The starting design is a 63-residue minibinder that lays two helices against a largely helical surface of its target, an integrase-like protein from Victivallis.

Target sequence: MQIDVEKLNLSLEMLRKLLALQNLPETERYIHLSKIFQDAEKFQVFHSRRHCKAHERALRWGREYHEYLQKHLAAGLRLKTARTAARRDFIAAHPRPKNADDLIRADEFPGLSAPSLRQYHMAYLESLQ

Starting binder: PSKREIFRRIEQLFQREFIEFAERVERLLEREEIDKERMLEQFEALSDRYLRFRRFKKRVLSQ

The predicted pose of the binder on its target:
């Protein structure tokens, strides 16, 4: 609830700056539009608390999987085999919880499938760019 | 038209869309009739499209 108010206020601030572009010569509007979005890091940080936390979890899980993968590659495994071994390490590190409180927080438990791990890994690798 | 000219035209379309969106939001705020969640969804969608365009433009022009 309060996150939504902060996000709203930041969005309204950006919109005022975007509206003010009309006061600039058209040849200068591009530079100012770019700057508004460079400064939008505050906006992106405050988009949605649930959204930001989900992304942060994906980055952590992707980094963890990457570390397992690198370890197996360093041990001499071919890429396909190293991916399978890294997935086994990841599954072992994330045992399925058995109580009701953990079911309520299902979005804080990683997907364990190969496609899920690929998603997390790609998110991590993209963050390094 | 050159790649740079095409990108400039797309930038101008985004400028127009952002300005028009901001005008609508300001009008709705003055009337106290704004649907804040829908406004946020629409602004995020427009912003995401622009940021994806900026990333694509950077990739193409850095080749």
């Amino acid at each position: 609830m309060q996150i939504d108010v902060e996000k709203l206020n930041l969005s309204l601030e950006m919109l005022r700056k975007l509206l003010a572009l009309q006061n600039l010569p058209e040849t200068e509007r591009y530079i100012h539009l770019s700057k508004i979005f460079q400064d939008a890091e505050k906006f992106q940080v405050f988009h949605s608390r649930r959204h930001c936390k989900a992304h942060e979890r994906a980055l952590r899980w992707g980094r963890e999987y990457h570390e397992y993968l690198q370890k197996h590659l360093a041990a001499g495994l071919r890429l396909k085999t190293a991916r399978t071994a890294a997935r086994r390490d990841f599954i072992a590190a994330h045992p399925r919880p058995k109580n009701a409180d953990d079911l309520i927080r299902a979005d804080e438990f990683p997907g364990l499938s190969a496609p899920s791990l690929r998603q997390y890994h790609m998110a991590y690798l993209e963050s390094l760019q | 038209p050159s790649k740079r000219e095409i990108f400039r035209r797309i930038e101008q379309l985004f400028q127009r869309e952002f300005i028009e969106f901001a005008e609508r939001v300001e009008r709705l705020l003055e009337r106290e009739e704004i649907d804040k969640e829908r406004m946020l969804e629409q602004f995020e969608a427009l912003s995401d499209r622009y940021l994806r365009f900026r990333r694509f433009k950077k990739r193409v022009l850095s080749q």

From helix 1 of the binder, F18, I19, F21, A22 and V25 face a leucine-rich stretch of the target. Helix 2 runs from target K7 and L8 across to target L33 and F37. All structures here are computer models, and every effect on binding is predicted by scoring them rather than measured.

## Candidate 1: E23Q

Binder E23, in helix 1, rests against target L19. Replacing it with glutamine is predicted to be helpful, and this candidate becomes the running best. Q23 keeps the L19 contact and adds a hydrogen bond to target Q22. A neutral amide probably suits a position that borders both a leucine and a polar partner.

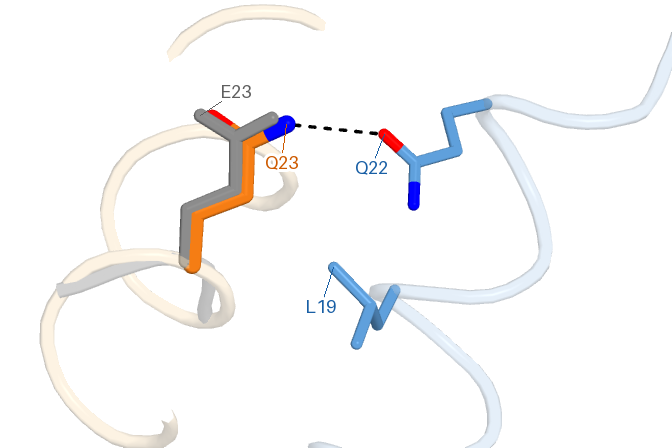
E23Q beside target L19 and Q22, with the old binder laid onto the new pose, the old side chain gray, the new one orange and target residues blue. Only one of the repeated predictions is pictured each time, with dashes for its possible hydrogen bonds; the description keeps to bonds found in a majority of the models.

## Candidate 2: Y50V

Binder Y50, in helix 2, lies against target L33 and F37. With valine here, computed binding goes down sharply, so tyrosine stays. The variant has no reliable modelled pose. A short, branched side chain presumably cannot reach the hydrophobic surface that the ring covers.

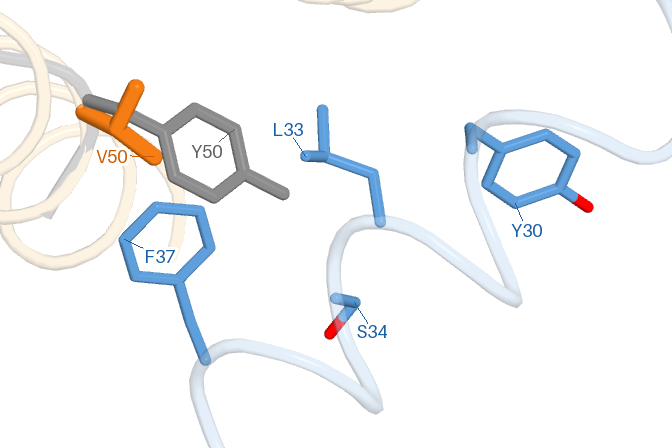
Y50V laid onto the earlier design's pose, with target Y30, L33, S34 and F37.

## Candidate 3: I19V

In helix 1, binder I19 touches target L21, Q22 and R29. Trimming it to valine is predicted to be harmless but brings no gain, and the running best stands. V19 retains only L21, while binder Q12 meets target Y30 and binder R16 forms a salt bridge with target E26. These additions may offset the losses.

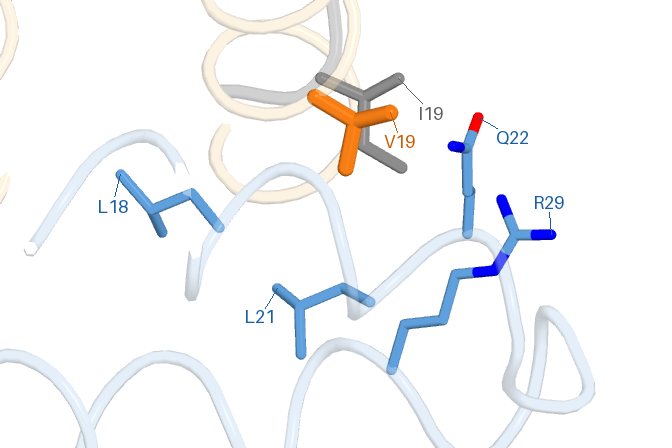
I19V with target L18, L21, Q22 and R29.

## Candidate 4: F18Y

Binder F18 sits among target L18, L33 and F37, and tyrosine adds a hydroxyl to its ring. The candidate is far inferior by the score and is dropped. No dependable pose emerges, but a likely cause is the cost of burying a polar group among side chains that cannot hydrogen-bond to it.

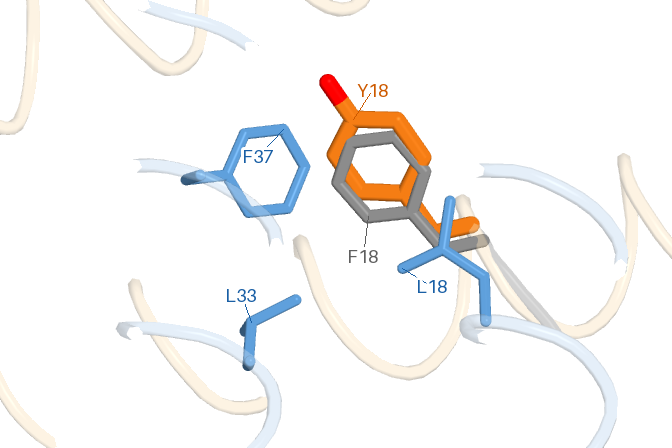
F18Y with target L18, L33 and F37.

## Candidate 5: L40F

Binder L40, in helix 2, leans on target L8. Phenylalanine is predicted to be harmful, so leucine remains. The ring contacts target M1, I3 and S11 instead, the binder shifts, and binder E44 loses its salt bridge to target K7. The larger group seems to fit only by disturbing its surroundings.

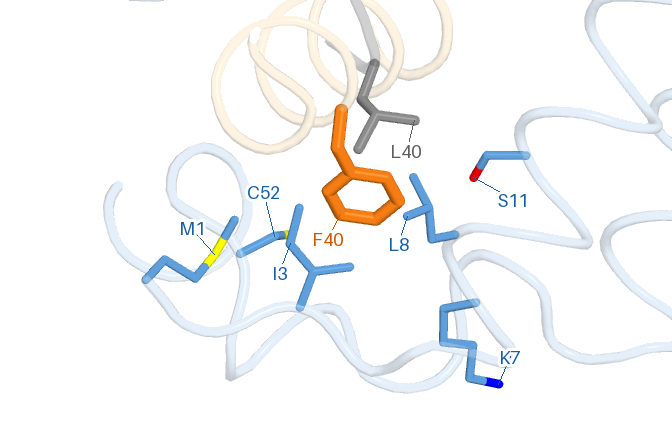
L40F with target M1, I3, K7, L8, S11 and C52.

## Candidate 6: F43L

Binder F43 reaches from helix 2 to target S11, M14, L15 and L18. Computed binding goes down steeply with leucine, and the replacement is set aside. The variant cannot be placed with confidence. Although hydrophobic, leucine probably lacks the breadth to cover this face of the target helix.

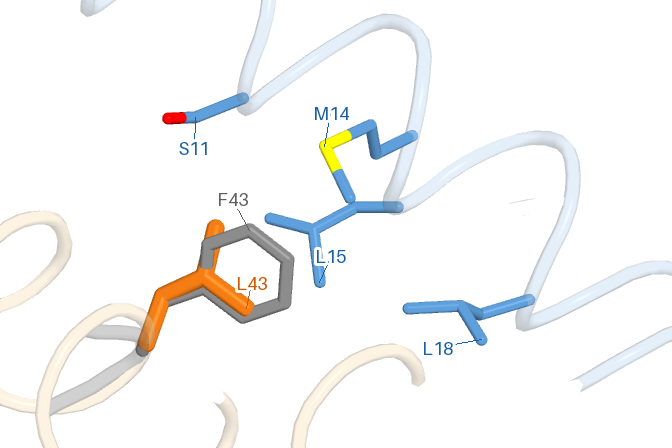
F43L laid onto the earlier design's pose, with target S11, M14, L15 and L18.

## Candidate 7: K36Y

Near the start of helix 2, binder K36 touches target L8. The tyrosine variant is superior by the score, and K36Y joins E23Q in the running best. Y36 has the same partner, so no new contact explains the gain. An aromatic ring may simply offer the leucine a better surface than a flexible, charged chain does.

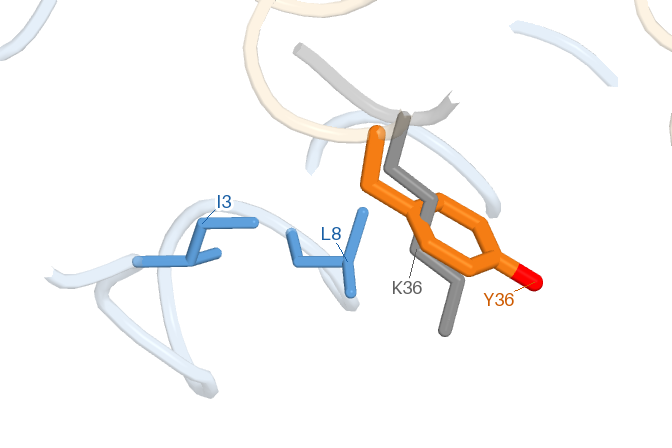
K36Y with target I3 and L8.

## Candidate 8: L40R

Arginine takes the place of binder L40, which still contacts target L8. This is predicted to be very harmful and is not kept. The resulting pose is uncertain, but a long, charged side chain is plausibly a poor substitute in a leucine-to-leucine contact.

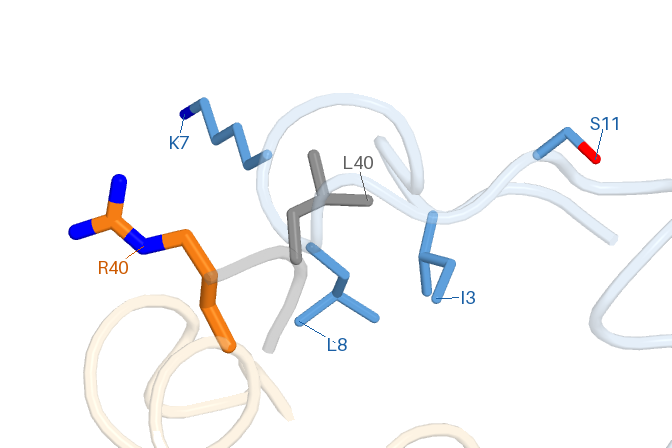
L40R with target I3, K7, L8 and S11.

## Candidate 9: S47M

Binder S47, in helix 2, lies against the target's F37 and F43. With methionine, computed binding goes down, so serine stays. M47 touches the same rings, but the binder moves, separating its F18 from target L33 and its L51 from target F37. The site appears to have little room for extra bulk, even hydrophobic bulk.

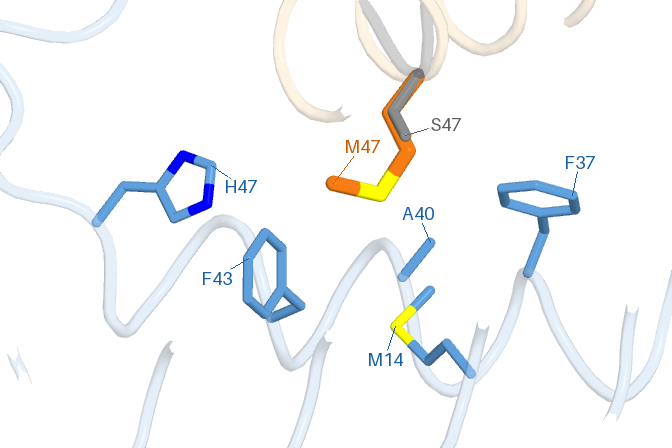
S47M with target M14, F37, A40, F43 and H47, the old binder laid onto the new pose.

## Candidate 10: E26Q

Binder E26, in helix 1, contacts target L19. Glutamine leaves computed binding about level and is not adopted. Q26 keeps that contact in a shifted pose, where binder E37 hydrogen-bonds to the backbone of target M1 and binder E41 moves away from the like-charged target E108. Attractive-looking changes need not add up to a predicted gain.

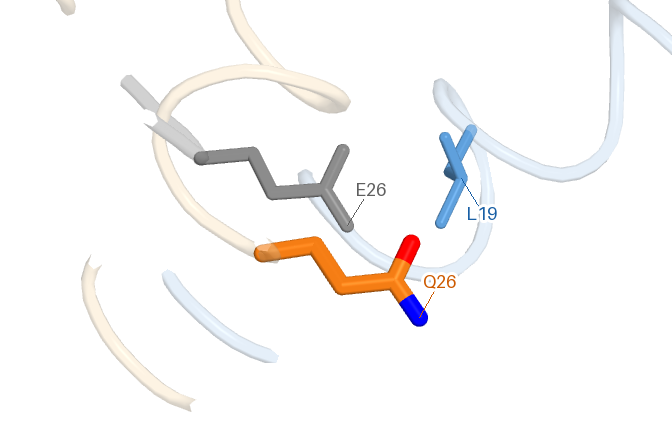
E26Q with target L19.

## Candidate 11: F43L with Y36

Leucine again replaces binder F43, now in the design carrying Y36, where the ring touches target S11, M14, L15, L18 and the target's own F43. The candidate is inferior by the score, and phenylalanine is retained. L43 reaches only target S11 and L15, supporting the idea that leucine covers too little surface in either background.

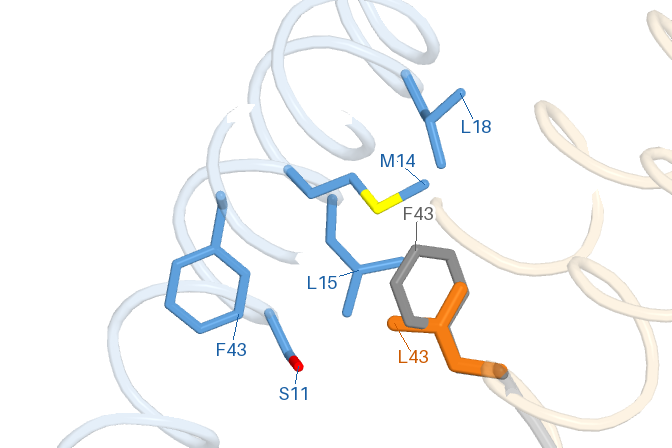
Binder F43L with target S11, M14, L15, L18 and F43.

## Candidate 12: R24I

Binder R24, in helix 1, rests on target L103. Isoleucine is predicted to be harmless, with no advantage over the running best, which keeps arginine. I24 only grazes L103, suggesting that this contact contributes little.

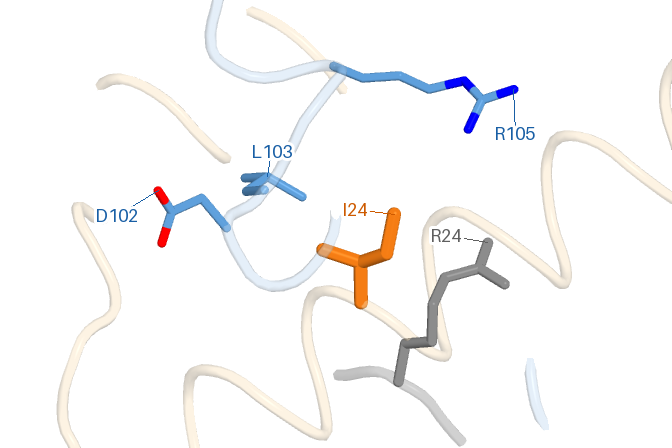
R24I with target D102, L103 and R105.

## Candidate 13: Q15A

Binder Q15, in helix 1, lies against target R29. With alanine, computed binding goes up, and the replacement enters the running best. A15 still touches R29, binder R8 and Q12 now meet target Y30, and binder E41 is no longer near target E108. That charge pair also separates in candidates 9 and 10 without benefit, so the likelier explanation is that small, helix-favoring alanine lets this end of the helix settle against the target.

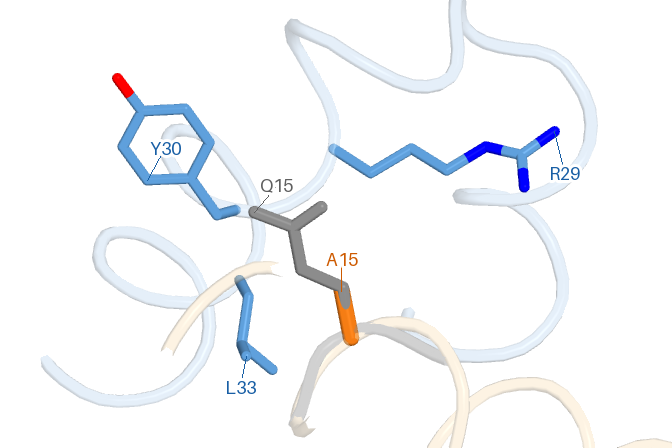
Q15A with target R29, Y30 and L33, the old binder laid onto the new pose.

## Candidate 14: L28K

Binder L28, in helix 1, has no consistent partner on the target. The lysine variant is roughly equal by the score and is not carried forward. K28 finds no lasting contact either, which probably explains why such different chemistry is tolerated.

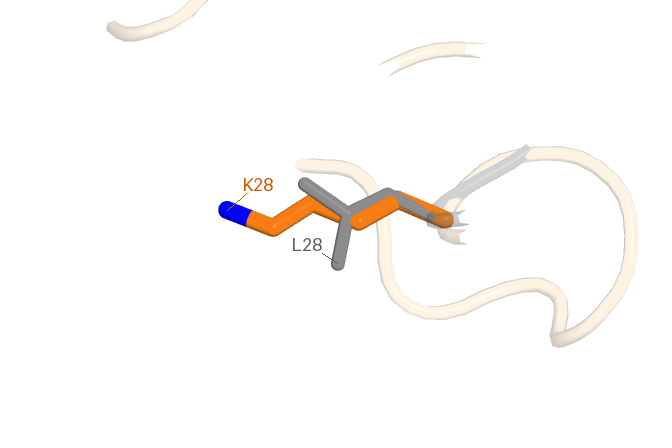
L28K, with no target residue close enough to draw.

## Candidate 15: L40E

Glutamate replaces binder L40 beside target L8. The change is predicted to be harmful, and the running best stands. E40 makes no stable contact with the target. Together with the arginine and phenylalanine results, this suggests a preference for an uncharged side chain of moderate size.

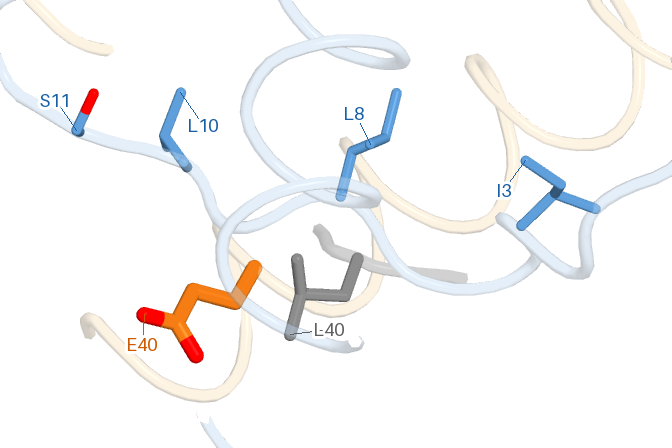
L40E with target I3, L8, L10 and S11.

## Candidate 16: E44D

In the running best, binder E44 on helix 2 only brushes target K7 and K53. Shortening it to aspartate leaves computed binding essentially unchanged, so glutamate stays. D44 forms a salt bridge with K7, whose benefit may be cancelled by lost hydration or by aspartate's poorer fit in a helix.

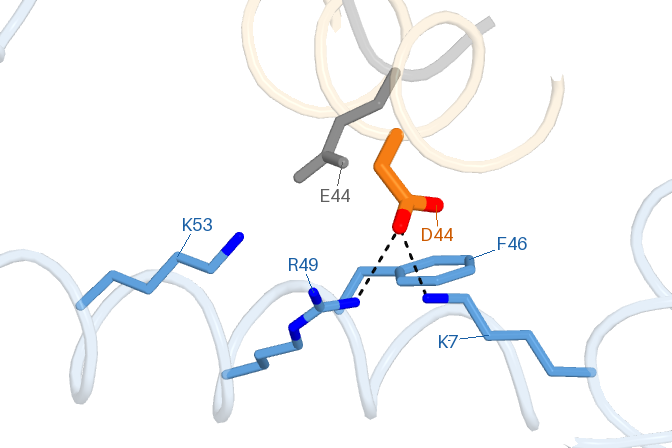
E44D with target K7, F46, R49 and K53.

## The resulting design

The best design overall carries Q15A, E23Q and K36Y. It is far superior to the start by the score, and its interface is modelled with confidence.

Final binder: PSKREIFRRIEQLFAREFIEFAQRVERLLEREEIDYERMLEQFEALSDRYLRFRRFKKRVLSQ

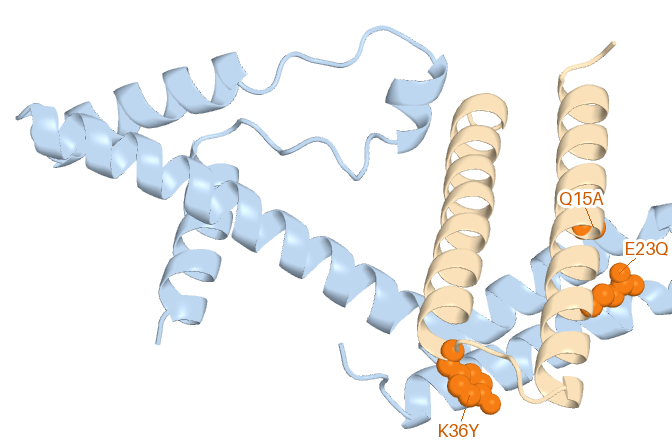
The final complex, with the target pale blue, the binder pale orange and the side chains that differ from the start as orange spheres.

## What this target wants

The predictions favor an aromatic core in the binder: F18 and Y50 against target L33 and F37, and F43 across target S11, M14, L15 and L18. Beside target L8, they favor leucine at binder position 40 and tyrosine at 36. Small side chains do better at binder positions 15 and 47, as does an amide at 23 that can hydrogen-bond to target Q22.

The replacements tried at binder positions 19, 24, 26, 28 and 44 make little predicted difference. The predictions argue against trading the binder's rings at 43 or 50 for smaller aliphatic groups, adding a hydroxyl at 18, crowding 47, or placing a charge or a bulky ring at 40.